# Mutating a nanobody against a DUF3227 domain-containing protein

The target was an archaeal DUF3227 domain-containing protein.

Target sequence: MMSMATRAREPSSTNPSGNFWPAQKSSGNSNSAPEEAFSSLLTGIVCDALSNALGRYVLDILASKGLLDDSDNPKEFDRELQSLFGNGASVLERIVVKDLYRKLSIPYDSDARFDYEKSLATAKEVCFVESRLK

Starting nanobody, numbered sequentially rather than by an antibody scheme: EVQLVESGGGLVQPGGSLTLSCAASGSTSSINRMAWYRQAPGKKRELVAGITLAGNANYMDSVKGRFTISRDNAKNSVYLQMNSLRAEDTAVYYCAALSVRSNELYQYWGQGTLVTVSS

Predicted starting complex, target first:
């Protein structure tokens, strides 16, 4: 409450719904957009986590049915995992988030209420900061 | 409840050097990244350099080789050493901190310090 309400911001000089850092506009270069870089990172993390948890054969079957097509859409991916695994979906999702946070060198708070979409939104903003500098 | 205070701005001639400092206070244990931004008159604020808690630094292309970001984790401070300054480096420079707490992102900004590069 009070601690959350006391964070400092510059609302008139920043995009409140946007990035911590300004979006890098393409200048005609063939460099990847920050969005594409995050999607590639997330898809790799998802593939590795599901392969380790389910085995390559099961992952290949689920991928052939389009599971990985939505790996960069957290809301839809969560729905698909819930449909397939019920309560097991959150176990897989926690593995994905934990590996992603480790890859980005940000702390994961396992005591916080788990929210897949929020956790990925946080990681995405951090990744945009890193990608836009490179 | 993170406060950032910049210092070290001023007037300098082209080719000169300047060191900016930014001190963080308050709830600093959750700060994960710190960065310097700048905003020239009539332009959008742009990222100049960023640094992770582990000390990994990244720079915008136009300042690579001229600017060096560093941090002192014990003092919760970040520095921007600016060398070979050019007129286009004239801007208000802002310190920013990115904190991750309870798996949520928080952003903090300083008040800015003016750097003027003029003959």
């Amino acid at each position: 409450m009070m601690s959350m309400a006391t964070r400092a911001r510059e609302p008139s000089s920043t995009n409140p719904s946007g990035n911590f850092w300004p979006a890098q506009k393409s200048s005609g270069n063939s460099n990847s957009a920050p969005e594409e870089a995050f999607s590639s990172l997330l898809t790799g993390i998802v593939c590795d986590a599901l392969s380790n948890a389910l085995g390559r054969y099961v992952l290949d079957i689920l991928a052939s049915k389009g599971l990985l097509d939505d790996s960069d859409n957290p809301k839809e991916f969560d729905r698909e995992l819930q449909s397939l695994f019920g309560n097991g979906a959150s176990v897989l999702e926690r593995i994905v988030v934990k590996d992603l946070y480790r890859k980005l060198s940000i702390p994961y708070d396992s005591d916080a209420r788990f929210d897949y979409e929020k956790s990925l939104a946080t990681a995405k903003e951090v990744c945009f900061v890193e990608s836009r500098l490179k | 409840e993170v406060q950032l205070v910049e210092s070290g701005g001023g007037l300098v001639q082209p080719g000169g050097s300047l060191t900016l400092s930014c001190a963080a206070s308050g709830s600093t244990s959750s700060i994960n990244r710190m960065a310097w931004y700048r905003q020239a008159p009539g332009k959008k604020r742009e990222l100049v350099a960023g640094i992770t808690l582990a000390g990994n630094a990244n720079y915008m292309d136009s300042v690579k080789g001229r600017f060096t970001i560093s941090r002192d984790n014990a003092k919760n401070s970040v520095y921007l050493q600016m060398n070979s300054l050019r007129a286009e480096d004239t801007a208000v420079y802002y310190c920013a901190a990115l904190s991750v707490r309870s798996n949520e992102l928080y952003q903090y900004w300083g008040q800015g310090t003016l750097v003027t590069v003029s003959s």

Every structure and every effect on binding described here was computed, not measured.

## N103W

The N103W mutant, altered in the nanobody's CDR3, was expected to be a stronger binder than the starting design. Asn103 had rested against the target's Tyr101, Tyr108 and Asp109, with a hydrogen bond to the Asp109 backbone. Tryptophan kept both tyrosine contacts, reached target Ala112, Phe114, Lys118 and Ser119, and hydrogen-bonded to the Arg113 backbone instead.

The large indole probably filled this partly aromatic pocket better while still offering a hydrogen-bond donor. The pose also shifted, bringing the nanobody's Val100 against target Ile106 and its Asn32 against target Pro107. This mutant became the parent, the design on which further mutations were made.

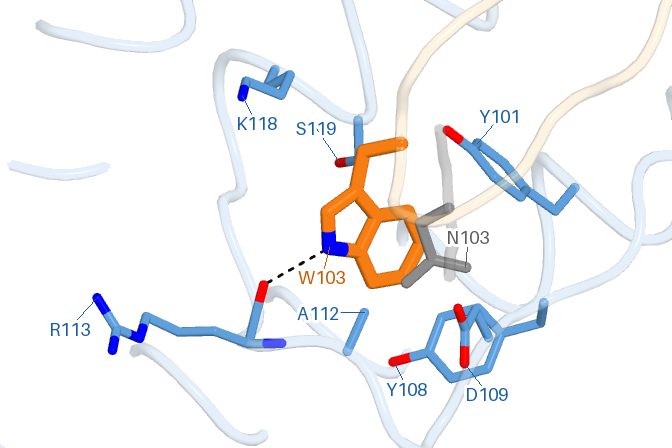
N103W near target Tyr101, Tyr108 and Arg113, with the old side chain in gray, the new one in orange and target residues in blue. The close-ups each come from a single predicted structure, whose polar contacts are dashed; a bond that most other predictions lack is treated as absent in the text.

## R33V

R33V, in CDR1, left predicted binding about where it was. Arg33 had donated a hydrogen bond to the backbone of target Leu104, whereas valine leaned on target Leu133. As the nanobody moved, its Thr52 met target Glu130 and its Asn58 bonded to the backbone of target Leu133 and Lys134, but its Asn32 and Ser102 lost contacts. Gains and losses seemed to cancel, and the parent was retained.

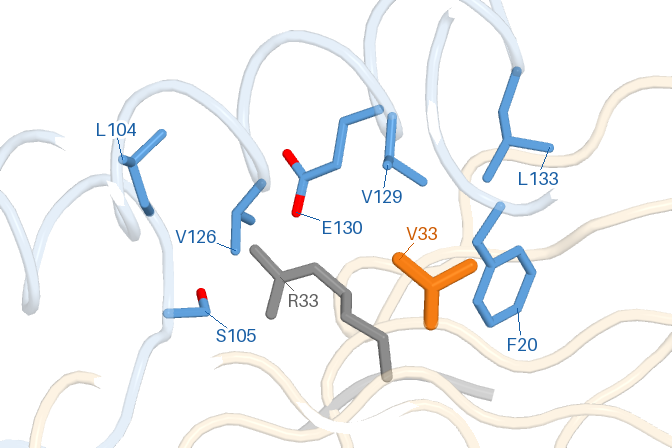
R33V with target Leu104, Val129, Glu130 and Leu133.

## W103R

With W103R, the nanobody was expected to be a far weaker binder. It could not be placed reliably on the target, so the arginine's contacts were unknown. Arginine is long and can donate hydrogen bonds, but its flexible, charged side chain was probably a poor substitute for a broad ring among the target's Tyr101, Tyr108 and Phe114. Trp103 stayed.

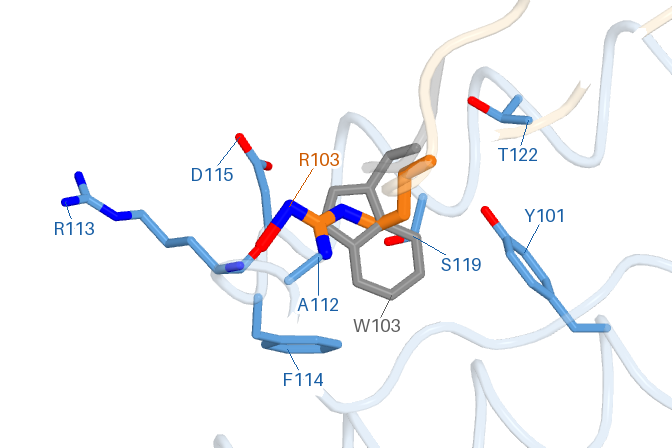
W103R with target Tyr101, Arg113, Phe114 and Ser119.

## W103L

A much weaker binder was predicted for W103L, and the mutation was dropped. No dependable model of the complex emerged. Leucine is hydrophobic, but it is smaller than tryptophan and has neither an aromatic face nor a side-chain donor. The result suggested that hydrophobicity alone did not satisfy the pocket.

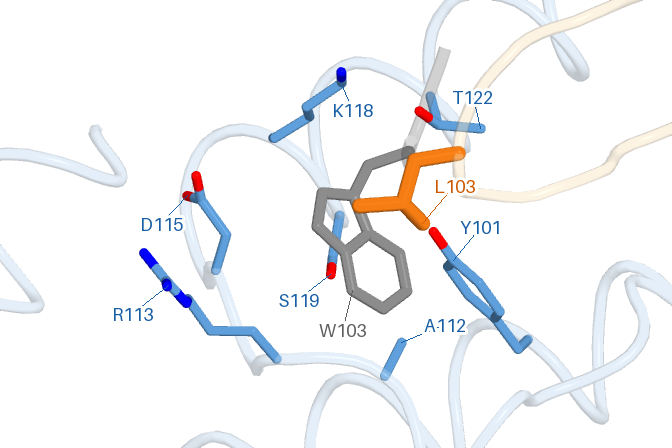
W103L with target Tyr101, Ala112, Lys118 and Thr122.

## A97D

The CDR3 mutant A97D was expected to bind about as well as the parent. Ala97 had only grazed target Phe20, and aspartate found no lasting partner, although a shift in pose brought the nanobody's Tyr37 and Leu98 against target Trp21. Position 97 appeared to contribute little directly, and the mutation was not kept.

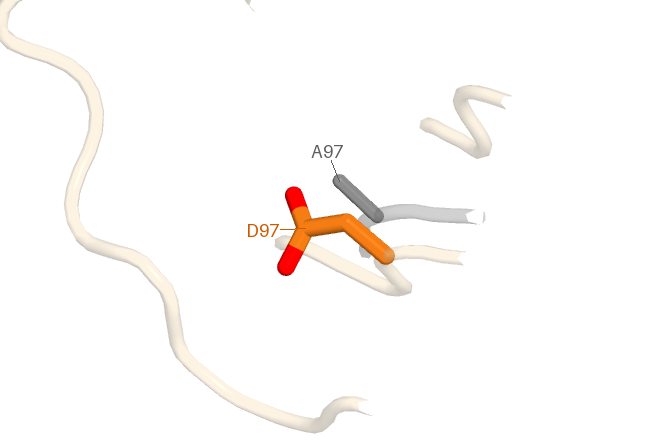
A97D, with no target residue near enough to be drawn.

## V100N, L105Y and Y108E

Together, the CDR3 mutations V100N, L105Y and Y108E were expected to make a far weaker binder. In the parent, Val100 lay against target Ile106 and Thr122, Leu105 lay against target Glu125, and the nanobody's Tyr108 just brushed target Arg9.

The mutant had no trustworthy binding pose. Making position 100 polar or enlarging position 105 could have spoiled the packing around Trp103, but the effects of the three mutations could not be separated. All were discarded.

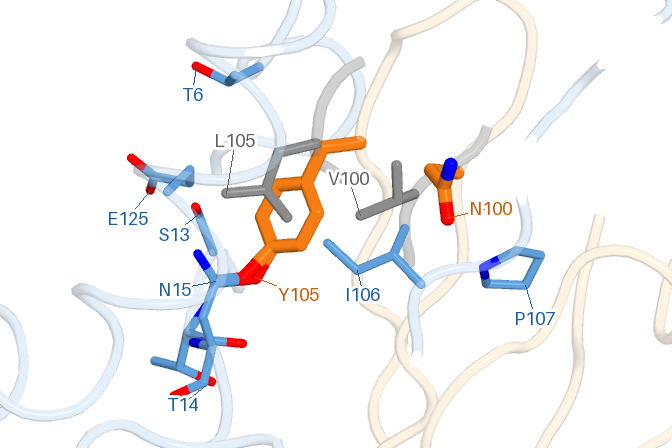
L105Y and V100N with target Ser13, Ile106, Pro107 and Glu125.

## G50D, T52N and N56R

Combining G50D, T52N and N56R in CDR2 gave what was predicted to be a stronger binder. None of the original residues had held a steady contact. Their replacements added little: Asp50 skimmed target Trp21 and Leu133, Asn52 skimmed target Ser105 and Glu130, and Arg56 had no consistent partner.

These contacts did not explain the gain. It may have come from the accompanying change in pose, which set the nanobody's Leu98 on target Trp21 and its Leu105 on target Thr122, although its Asn32 left target Pro107 and its Arg33 lost the bond to target Leu104. All three mutations passed into the new parent.

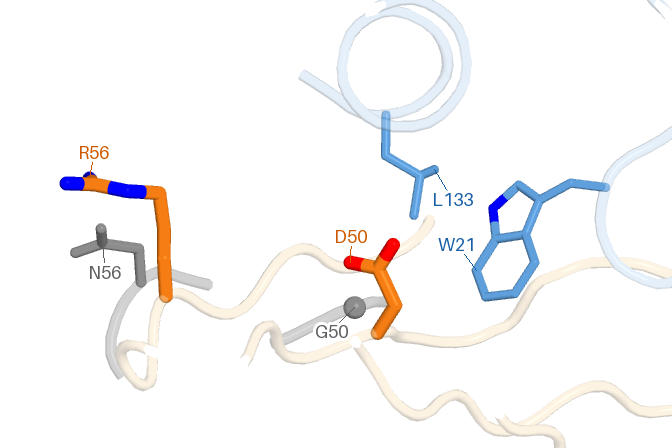
G50D and N56R with target Trp21 and Leu133.

## R33V with the altered CDR2

Made on this parent, the R33V mutant was expected to be a stronger binder. Here Arg33 had lain across target Trp21, Val129 and Glu130, forming a salt bridge with the glutamate. Valine kept only the packing against Glu130. The nanobody resettled with its Asn52 also against Glu130 and its Asn32 on target Pro107, giving up a hydrogen bond to target Ser105 and the contact between its Val100 and target Thr122.

A salt bridge can be worth little once the cost of stripping water from its charges is paid, and a compact valine may have let its neighbors fit better. Since R33V had earlier been neutral, its value evidently depended on the CDR2 mutations. It was carried forward.

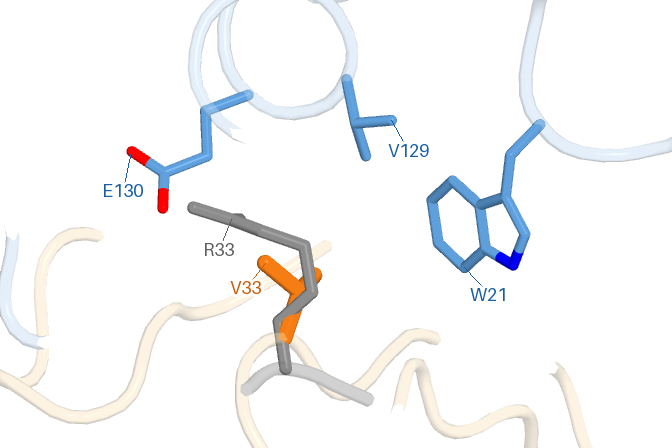
R33V with target Trp21, Val129 and Glu130.

## N32H, W103D and Y106K

When N32H, W103D and Y106K were introduced together, predicted binding fell steeply. The parent's Asn32 had touched target Pro107, its Tyr106 had only glanced off target Ser13 and Pro16, and its Trp103 had filled the pocket. The mutant gave no credible pose for comparison. Given the other substitutions at 103, a small, charged aspartate there was the likeliest cause, though it was not tested alone. The parent stood.

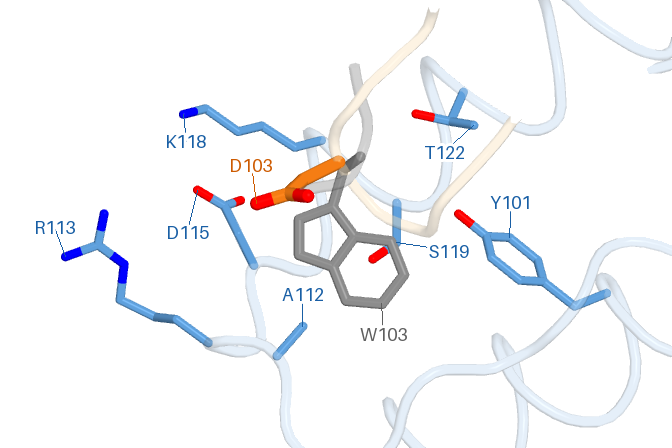
W103D with target Tyr101, Arg113, Asp115 and Lys118.

## L105G

The L105G mutant was expected to be a far weaker binder and was set aside. Leu105 had packed against target Thr122 and Glu125, whereas glycine made only a main-chain hydrogen bond with target Ser12. The nanobody's Val33 and Leu98 also lost their hold on target Glu130 and Val129, respectively, and new contacts elsewhere did not compensate. Removing the leucine probably both uncovered part of the target helix and loosened CDR3.

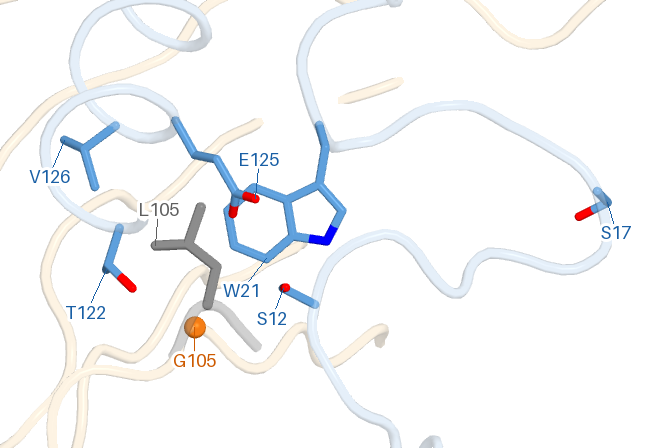
L105G with target Ser12, Thr122, Glu125 and Val126.

## S102Y

S102Y was predicted to yield a weaker binder. The backbone of the nanobody's Ser102 had hydrogen-bonded to target Asp109. With tyrosine, the pose moved and that bond disappeared, leaving only faint contact with target Asp109 and Ala112. Even a backbone bond can depend on the side chain, and here a bulky ring may have displaced the loop. Serine was retained.

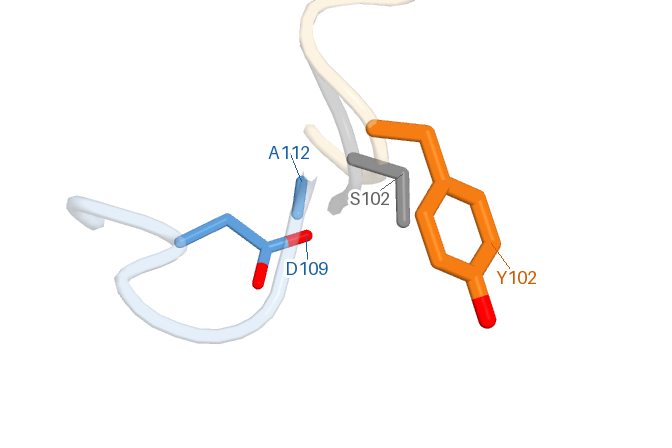
S102Y with target Asp109 and Ala112.

## S29F, N52S and Q107D

The mutant carrying S29F, N52S and Q107D was expected to be a weaker binder. Phe29 lost the light touch that serine had made on target Pro107, and the shorter Ser52 scarcely reached target Glu130. Asp107 kept glutamine's contact with target Phe20 and added Trp21.

The shifted pose gained some contacts elsewhere but broke the bond between the nanobody's Ser102 and target Asp109. That loss and the looser fit at Glu130 may have outweighed the gains, but no single mutation could be blamed. None was kept.

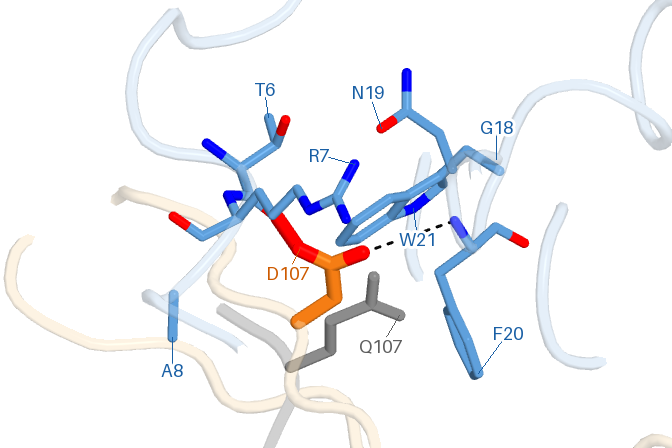
Q107D with target Asn19, Phe20 and Trp21.

## N32R, A57T and R101I

For N32R, A57T and R101I combined, no clear change in binding was predicted. Arg32 exchanged asparagine's contact with target Pro107 for hydrogen bonds to the backbone of target Leu104 and Ser105 and a salt bridge with Glu130. Thr57 gained a main-chain bond to target Lys134, while Ile101 lost arginine's marginal contact with target Asp109.

Meanwhile, the nanobody's Leu47 left target Leu133 and its Ser102 released target Asp109. The new polar contacts apparently only offset these losses, and the parent was unchanged.

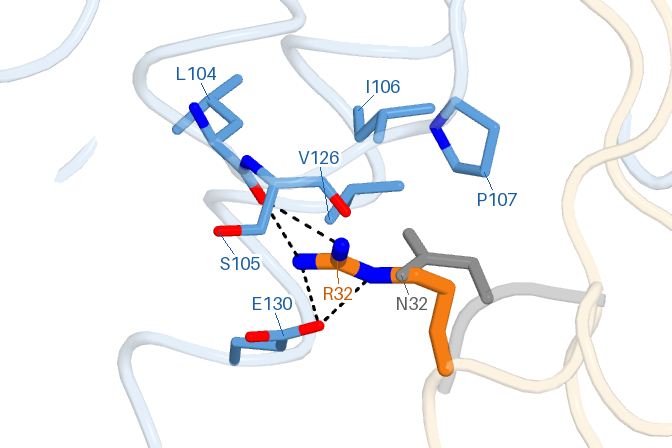
N32R with target Leu104, Ser105, Pro107 and Glu130.

## W103N

The reversion W103N was expected to produce a far weaker binder, so it was not adopted. Asparagine had made contacts in the pocket in the starting design, yet in this background no reliable complex was obtained. The CDR1 and CDR2 mutations apparently could not stand in for tryptophan's broad contact with target Tyr101, Tyr108 and Phe114.

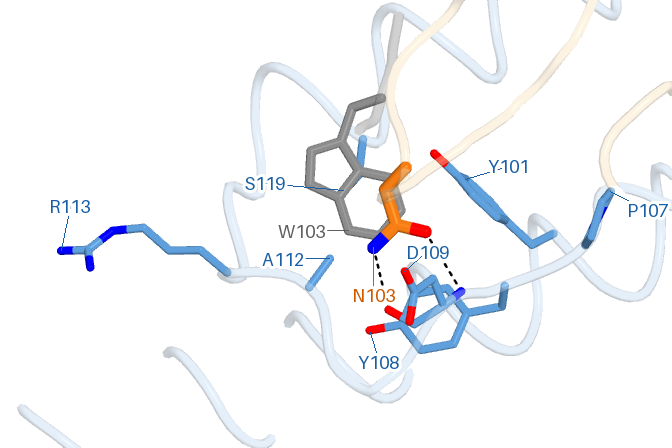
W103N with target Tyr101, Tyr108, Asp109 and Arg113.

## N32R

On its own, N32R was expected to make neither a stronger nor a weaker binder. Arginine again traded target Pro107 for bonds to Leu104, Ser105 and Glu130, and the nanobody's Asp50 gained a hydrogen bond to target Trp21. However, its Leu47 and Asn58 came away from target Leu133, and its Ser102 again lost target Asp109. Attractive local bonds seemed to be paid for elsewhere, and Asn32 stayed.

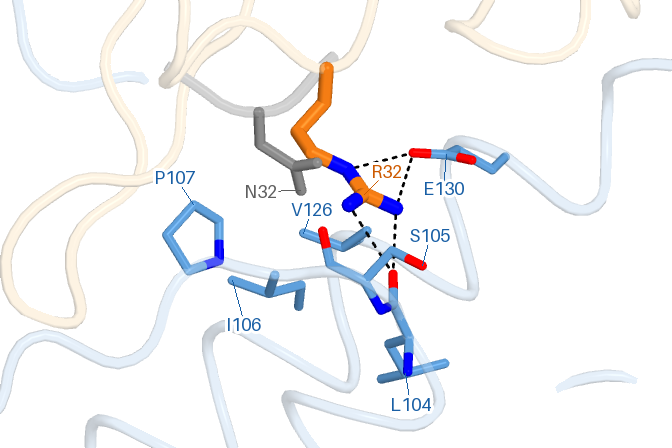
N32R with target Leu104, Ser105, Ile106 and Glu130.

## S29M, E104R and Y108F

With S29M, E104R and Y108F, the mutant was expected to be a far weaker binder. The parent's Glu104 had rested on target Pro16 and formed a salt bridge with target Lys118. Arginine lost both and only grazed target Thr122. The nanobody's Met29 and Phe108 gave up faint contacts with target Pro107 and Arg9, respectively, and its Ser102 lost the bond to target Asp109.

Reversing the charge next to a lysine was the most plausible cause, although E104R was not tested alone. The parent was kept.

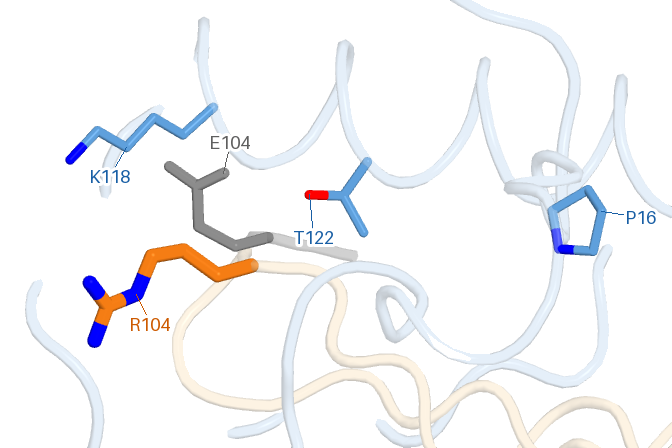
E104R with target Pro16, Lys118 and Thr122.

## The resulting nanobody: R33V, G50D, T52N, N56R and N103W

The best design carried R33V, G50D, T52N, N56R and N103W. It was expected to be a far stronger binder than the starting nanobody, although its interface was modelled with only moderate confidence.

Final sequence: EVQLVESGGGLVQPGGSLTLSCAASGSTSSINVMAWYRQAPGKKRELVADINLAGRANYMDSVKGRFTISRDNAKNSVYLQMNSLRAEDTAVYYCAALSVRSWELYQYWGQGTLVTVSS

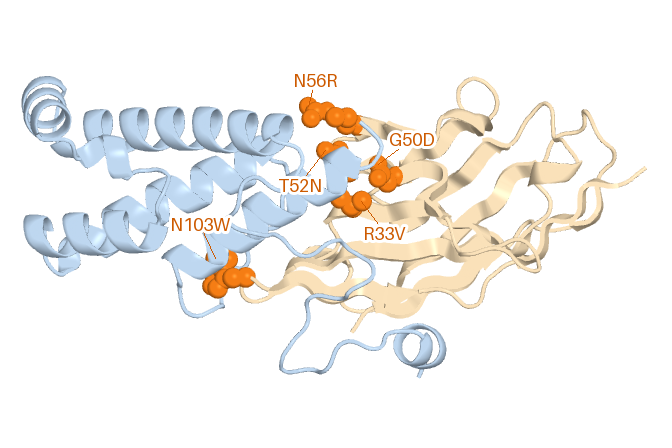
The whole final complex, with the target in pale blue, the nanobody in pale orange and the side chains that differ from the start as orange spheres.

## What this target wants from a binder

Above all, the predictions favored tryptophan at nanobody position 103, where it packed among target Tyr101, Tyr108 and Phe114 and hydrogen-bonded to the Arg113 backbone. Beside it, they favored leucine at 105 against target Thr122 and Glu125, and a small serine at 102, whose backbone bonded to target Asp109.

The modelled interface also used the nanobody's hydrophobic Leu98 and Val100, on target Trp21 and Ile106 respectively, and its acidic Glu104, paired with target Lys118. These were not tested individually. A compact valine at 33, against target Glu130, was preferred only once Asp50, Asn52 and Arg56 were present as a set.

The predictions argued against arginine, leucine or asparagine at 103, glycine at 105, a bulky tyrosine at 102 and, less certainly, a positive charge at 104. They gave no net reward for arginine at 32, whose added polar bonds came with lost contacts elsewhere.